Designing a minibinder against a Bacteroidota four helix bundle protein

This site on a four helix bundle protein from Bacteroidota posed a problem of mixed chemistry: acidic and basic side chains lay among aromatic and aliphatic ones, so a partner had to cover greasy surface while accommodating nearby charges. The starting binder had 63 residues and two helices. All structures were computer models, and the effects on binding were predicted from them rather than measured.

Target sequence: MEFESKYHFSFENLIVYQKAITFGEDINKLVETFPKKEMFRLTSQFSRAADSIAANISEGSASTDANFNRYLKMAWDSSHECVTWNTKAFLRAYISKEEFESNRAMLTEIGKMISSLRRKLNVKK

Starting binder: FDPAAVQRVLDMLDDLEEYMEELQAENAGLSEGEFVEADERQEPEIMRLFGEANRLLERLLAQ

Backbone model:
């Protein structure tokens, strides 16, 4: 991915943020293949939840440690929501088993990274 | 997968999807602080429902 800007926010250095952005983009592209009947249903819910992971990480990173921990909880919840919508997409046969497993792997990694960061924030102070 | 079991799970997920849409509509236009407070109020029930859904999905997928 070639992205370069002379303006840079501190949260962009977080590995979990980078993964969350990639996942959100992957899901936004993936849901484009879903039936039109899903446009304001599963397509909307999955893409919203996927984008919320990165959005909450970035919003919280500009806050106090206590507020960051709260935003990370929201990001964690969003990632688990994605697990559910990913499974629904698979049960509906909108995505392949390979796509389903790939998304689950990424969500697992993101969830572990969020949990690790939250534990570090709780130990601080 | 048992088709009837899959359909029961899908029906539940459809209901959950609708519930999430209703919450999002209720939260529309909230300031950042108001949204965080609303999320904290809503989160226990949301996570309970997603937890229940995930347990059912895990049982289905283990078949």
């Amino acid at each position: 991915m070639e992205f370069e800007s002379k303006y840079h926010f501190s949260f962009e250095n977080l590995i979990v943020y980078q993964k969350a952005i990639t996942f959100g983009e992957d899901i936004n592209k993936l849901v484009e293949t879903f039936p039109k009947k899903e446009m304001f249903r599963l397509t909307s819910q999955f893409s919203r939840a996927a984008d919320s992971i990165a959005a909450n990480i970035s919003e919280g990173s500009a806050s106090t440690d206590a507020n960051f921990n709260r935003y990370l909880k929201m990001a964690w919840d969003s990632s688990h929501e994605c697990v559910t919508w990913n499974t629904k997409a698979f049960l509906r046969a909108y995505i392949s088993k390979e796509e389903f497993e790939s998304n689950r792997a990424m969500l697992t990694e993101i969830g572990k990274m969020i949990s690790s960061l939250r534990r570090k924030l709780n130990v601080k102070k | 997968f048992d088709p009837a079991a899959v359909q029961r799970v899908l029906d539940m997920l459809d209901d959950l999807e609708e519930y999430m849409e209703e919450l999002q509509a209720e939260n529309a236009g909230l300031s950042e602080g108001e949204f965080v407070e609303a999320d904290e109020r809503q989160e226990p029930e949301i996570m309970r429902l997603f937890g229940e859904a995930n347990r059912l999905l895990e049982r289905l997928l283990a078949q």

Each mutant was made from the best design so far and compared with it. Target residues are labelled as such, and all others belong to the binder.

The first mutant was L13A/E32R. L13, on helix 1, had rested against target K88, while E32, on helix 2, had hydrogen bonded to target Y71 near the like charge of target E59. This binder was predicted to bind more strongly than the start, and both substitutions were kept. A13 still touched target K88, and R32 formed a salt bridge with target E59 and a hydrogen bond to target N56. Reduced bulk or relief of repulsion may have helped, but the two were not separated.

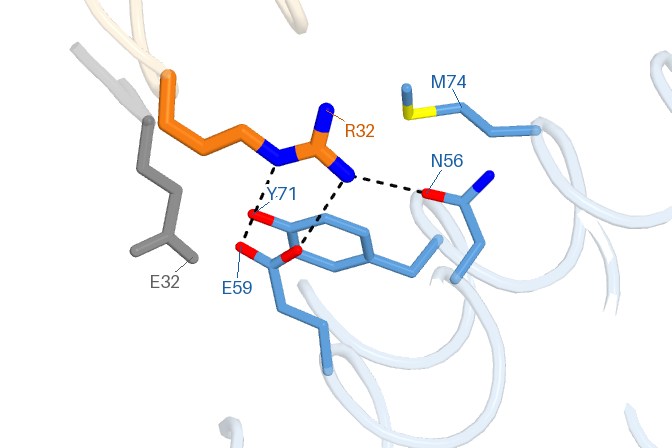
E32R beside target N56, E59, Y71 and M74, with the old side chain gray, the new one orange and target residues blue. Throughout, dashed lines are the polar contacts of just the one model drawn; the text goes by what most predictions agree on, which may be fewer bonds.

L10E/L16K charged two helix 1 leucines. L10 had nestled against target K88, L91 and R92, and L16 had grazed target T84 and W85. The pair greatly weakened the predicted interaction and was dropped. No reliable binding arrangement emerged, plausibly because nonpolar packing was lost.

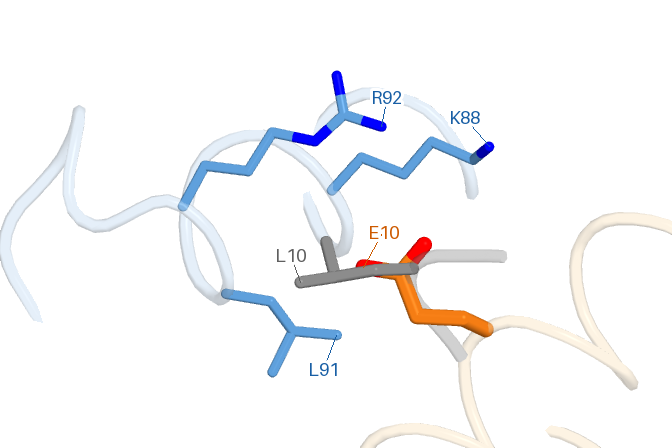
L10E with target K88, L91 and R92.

F50L/N54Q/L61I altered helix 2, where F50 had covered target E81, T84 and W85, N54 had met target V83, and L61 target F100. Once these were introduced, the modelled interaction weakened sharply, and they were discarded. The binder shifted, placing L50 on target H80, I61 on target F90 and Q54 in a hydrogen bond with target R104. Losing the aromatic ring may have unseated it.

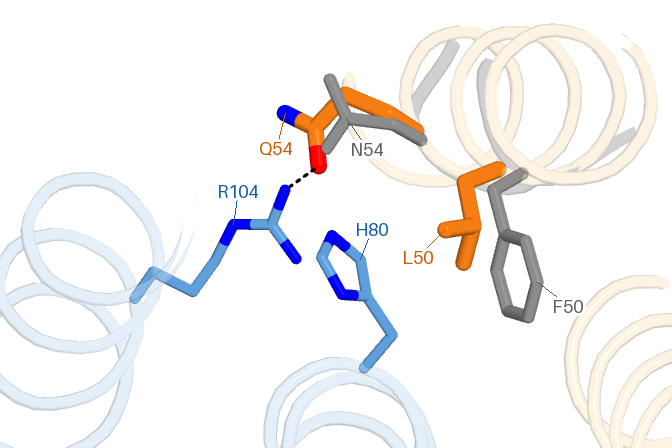
F50L and N54Q with target H80 and R104, the old binder overlaid on the new pose.

D14N/E17K replaced two helix 1 acids. D14 had formed salt bridges with target K88 and R92, and E17 with target R41 and K88. The result was far weaker predicted binding, and neither was kept. The binder found no convincing position, suggesting that this basic patch needed acidic partners.

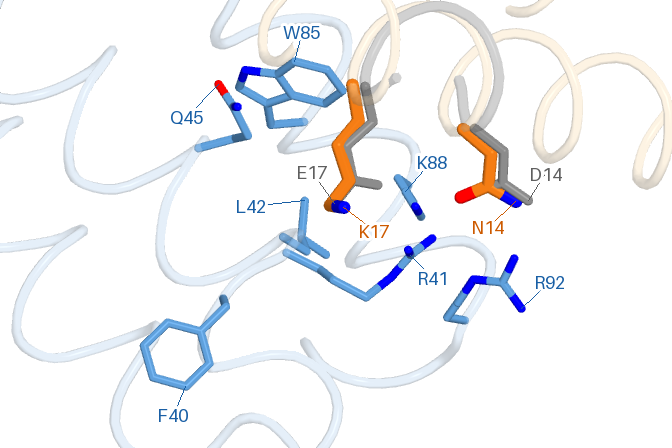
E17K and D14N near target R41, K88 and R92, overlaid on the earlier design's pose.

Next came A13I/R32E/E43Q. A13 had touched target K88, R32 had paired with target E59, and E43, on helix 2, had paired with target K73 beside target D77. This binder was predicted to bind more weakly and was set aside. I13 reached target T84, W85, T87 and K88, but E32 and Q43 lacked the former salt bridges. Crowding at position 13 or the altered charges could have been responsible.

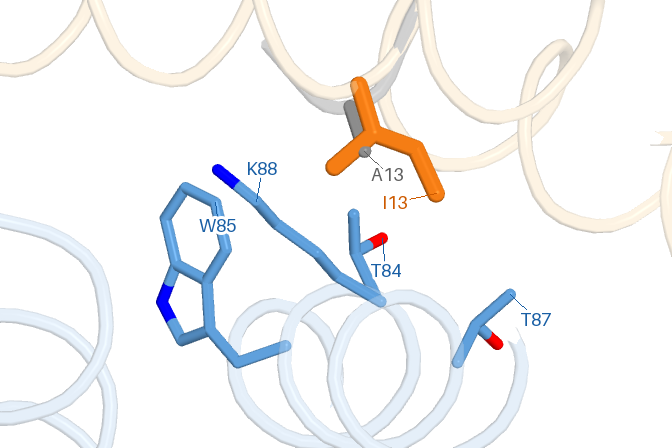
A13I with target T84, W85, T87 and K88.

L10Y/D14S/L61F changed L10 and D14, both partners of target K88 and R92, along with L61, which had lain against target F100. The combination severely weakened the computed interaction and was rejected. No dependable placement was found. Serine could not replace the salt bridges, and tyrosine may have fitted poorly.

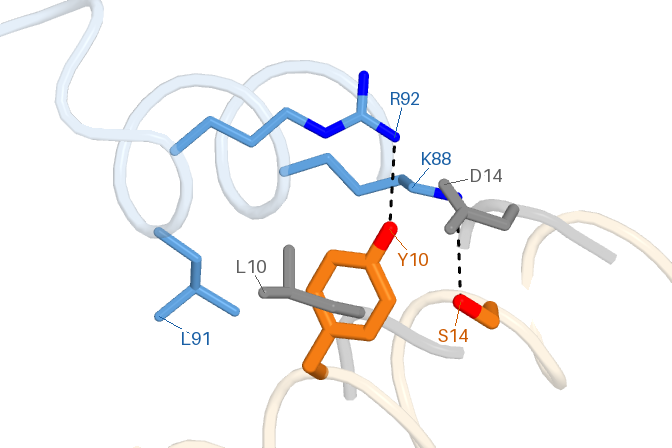
L10Y and D14S with target K88, L91 and R92.

In V9Q/A53I, the helix 1 valine had contacted target L91 and the helix 2 alanine had only brushed target T84. With these in place, the predicted interaction weakened, so they were dropped. Q9 still met target L91 and I53 had no stable partner, but the binder moved, separating V6 from target L91 and L10 from target R92. Extra bulk at position 53 may have disturbed its seating.

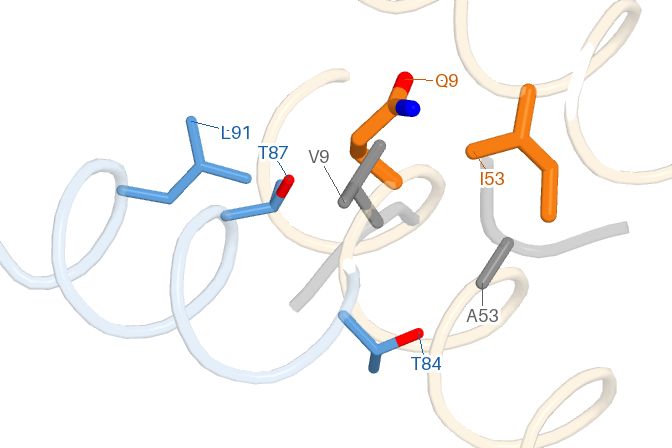
V9Q and A53I with target T84, T87 and L91.

F50H/A53Q/E58W replaced the ring lying on target E81, T84 and W85, the alanine near target T84, and a helix 2 glutamate with no lasting contact. It produced much weaker predicted binding and was discarded. The binder shifted, with H50 against target H80 and V83, while Q53 and W58 scarcely reached the target. This again suggested that phenylalanine at 50, a small residue at 53, or both helped seat the helix.

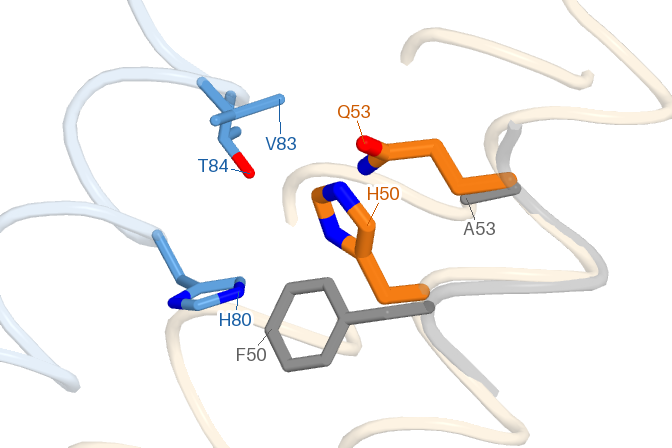
F50H and A53Q with target H80, V83 and T84, the old binder overlaid on the new pose.

E43R/I46R placed two arginines on helix 2. E43 had bridged to target K73 while close to the acidic target D77, and I46 had made no consistent contact. This binder was predicted to bind far more strongly and became the best design so far. Both arginines formed salt bridges with target D77, so turning repulsion into attraction probably outweighed the lost pairing with the lysine.

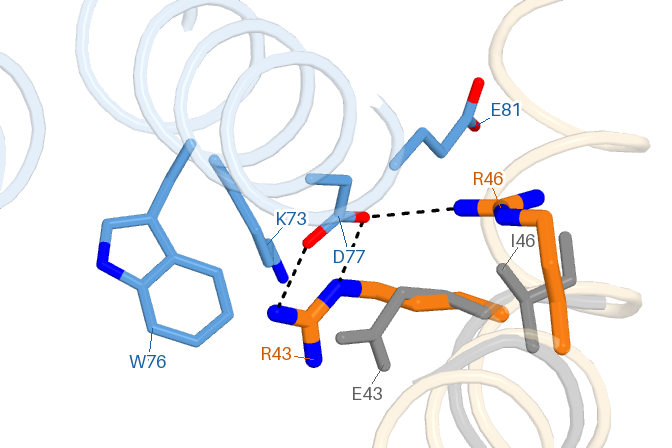
E43R and I46R with target K73, W76, D77 and E81.

E21Q/E40D changed E21, on helix 1 at the fringe of target F40 and Q45, and E40, on helix 2 and paired with target R70. It left the predicted interaction about the same and was not adopted. Q21 hydrogen bonded to the backbone of target F40, and D40 bridged target R70 and K73. These added polar contacts may only have repaid the cost of displacing water.

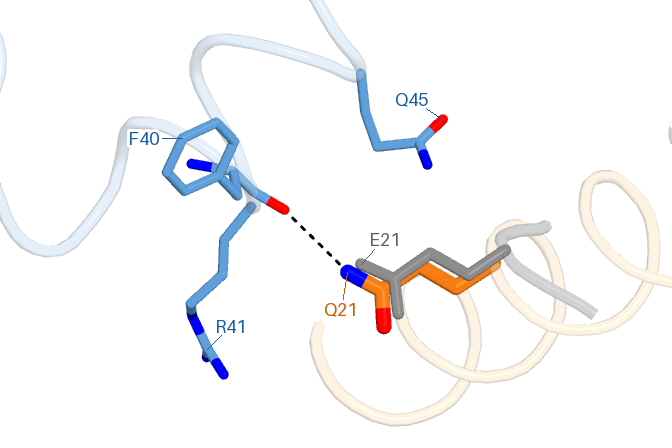
E21Q with target F40, R41 and Q45.

D39Y/L56A/L57G lay along helix 2. D39 had touched target M74 near target D77, L57 had met target T87, and L56 had lacked a regular partner. Once these were introduced, the modelled interaction strengthened, and all three were carried forward. Y39 stayed against target M74 and hydrogen bonded to target D77, while A56 and G57 made no steady contact. Removing another acid near target D77 was a likely benefit, though it was not tested alone.

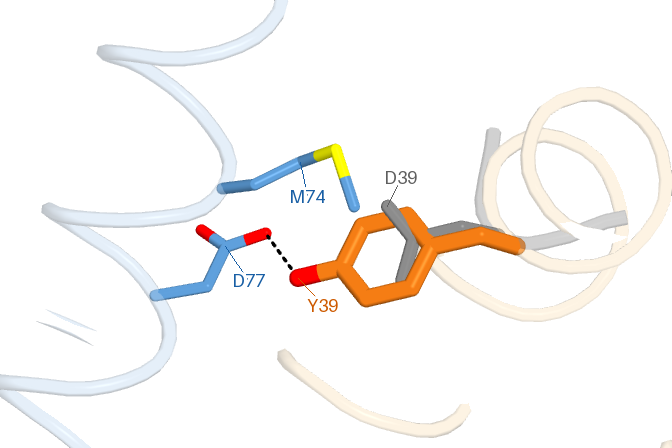
D39Y with target M74 and D77.

R32D/L61F followed. By then R32 only hydrogen bonded to target Y71, and L61 lay against target F90 and F100. Predicted binding was essentially unaltered, and the pair was not kept. D32 lost steady contact, while F61 added target T87. Either both positions were tolerant or their effects cancelled.

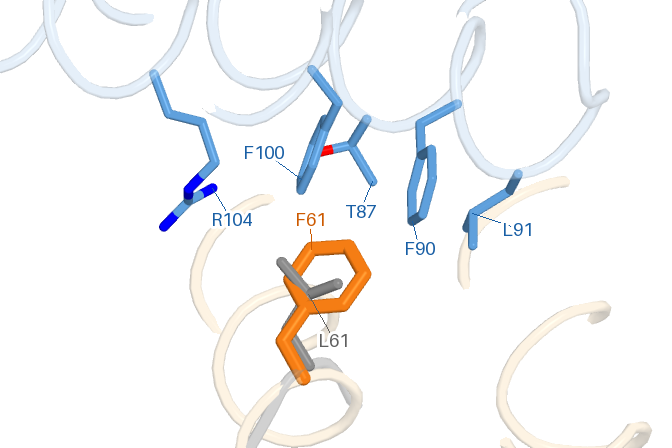
L61F with target T87, F90 and F100.

In L10F/E17D/E40F, L10 had contacted target K88, L91 and R92, E17 had bridged target R41 and K88, and E40 had paired with target K73. The set greatly weakened the predicted interaction and was rejected. No trustworthy complex emerged. A bulky ring at 10, shorter reach at 17 or the lost charge at 40 could each have contributed.

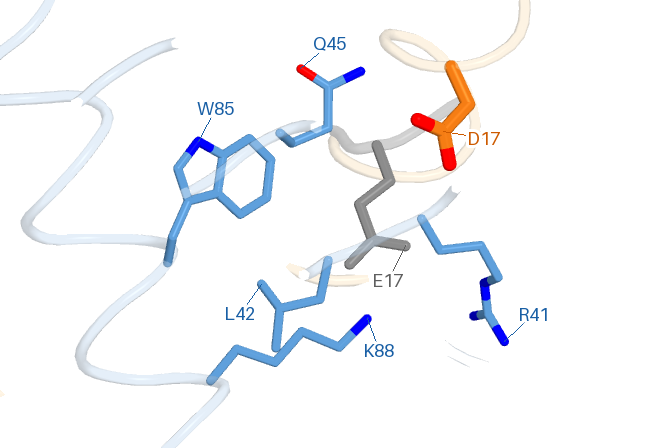
E17D near target R41, W85 and K88, overlaid on the earlier design's pose.

E21W/R43N replaced a glutamate skimming target F40 and Q45 and an arginine paired with target D77. With both introduced, the computed interaction became far weaker, and neither was retained. The binder could not be placed reliably, perhaps because it lost that salt bridge or could not accommodate tryptophan.

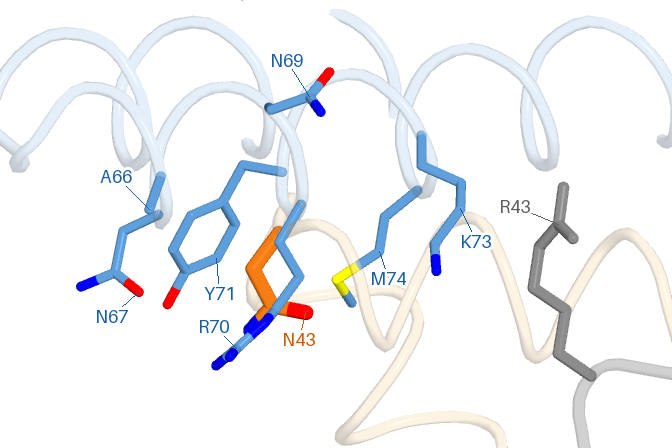
R43N near target R70, K73 and M74, overlaid on the earlier design's pose.

L16M/E21Q changed L16, which now leaned on target W85, and the lightly engaged E21. It gave about the same predicted binding and was not taken up. M16 preserved the contact, and Q21 again bonded to the backbone of target F40. Methionine seemed an adequate nonpolar substitute.

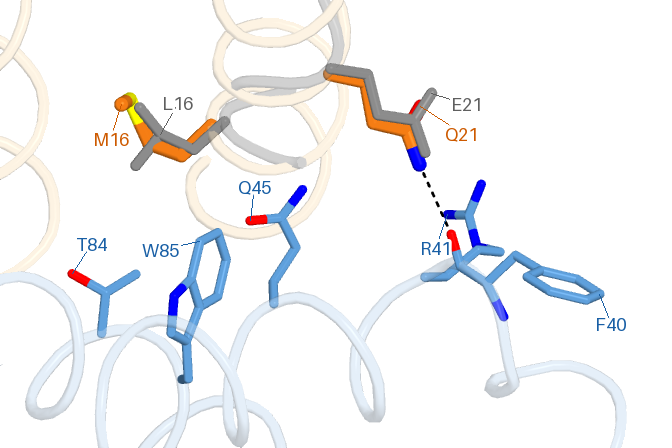
E21Q and L16M with target F40, Q45 and W85.

E17P/L60I replaced the glutamate bridging target R41 and K88 and a helix 2 leucine touching target L91. This binder was expected to bind more weakly and was dropped. P17 touched target R41 and W85 without salt bridges, and I60 lost hold of the target. Both losses probably mattered, and proline may also have strained helix 1.

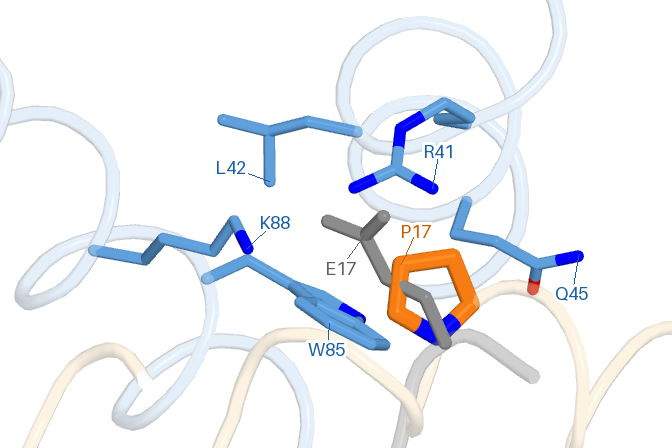
E17P with target R41, W85 and K88.

R32F/V36Y put rings on helix 2, where R32 had hydrogen bonded to target Y71 and V36 had touched target R70. It left the modelled interaction much as it was and was not kept. Each ring lay against the same partner as before, apparently gaining little from its aromatic surface.

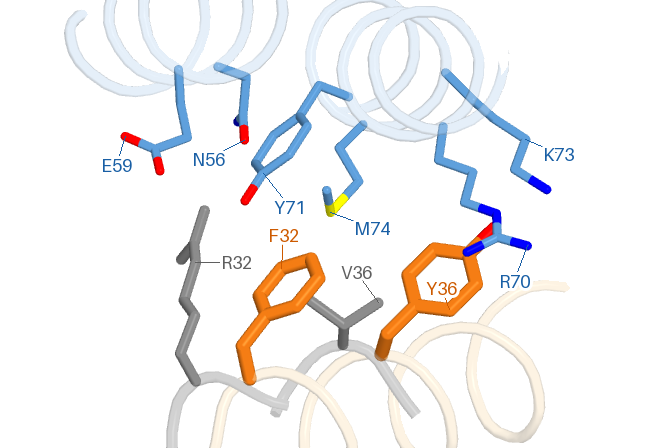
R32F and V36Y with target R70 and Y71.

F1L/R32E changed F1, in the terminal loop against target F90, and the arginine bonded to target Y71. After these substitutions, the predicted interaction persisted nearly unaltered, and they were not adopted. L1 only grazed target L91, and E32 sat near the like charge of target E59. The poorer contacts did not explain the outcome, unless both positions contributed little.

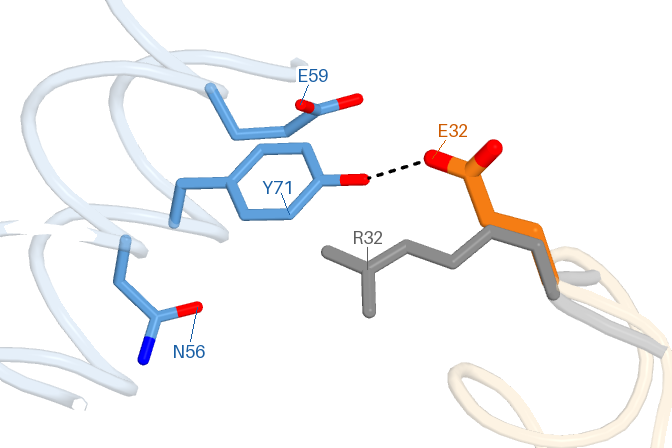
R32E with target N56, E59 and Y71.

The best design overall carried L13A/E32R/D39Y/E43R/I46R/L56A/L57G and was predicted to bind far more strongly than the start, with a confidently modelled interface.

Final binder: FDPAAVQRVLDMADDLEEYMEELQAENAGLSRGEFVEAYERQRPERMRLFGEANRAGERLLAQ

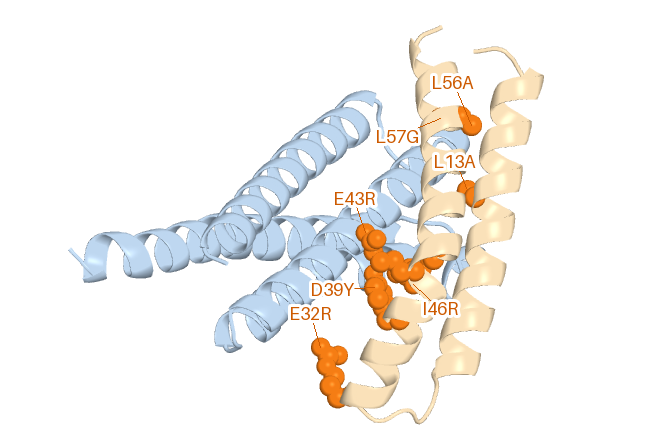
The final complex, with the target pale blue, the binder pale orange and side chains that differ from the start as orange spheres.

The predictions favored a binder that matched two oppositely charged patches. On helix 1, the acids D14 and E17 faced target R41, K88 and R92. On helix 2, R43 and R46 supplied positive charge at the patch formed by target D77 and E81, with neutral Y39 alongside. The favored packing used leucine at 10 against target L91, a nonpolar side chain at 16 and phenylalanine at 50 against target W85, and alanines at 13 and 53. Position 32 accepted varied chemistry.

The predictions disfavored acids near target D77, removal of the helix 1 acids or R43, charged or aromatic residues at 10, and smaller or more polar replacements for F50. Because substitutions always came in groups, these preferences for individual positions remained inferences.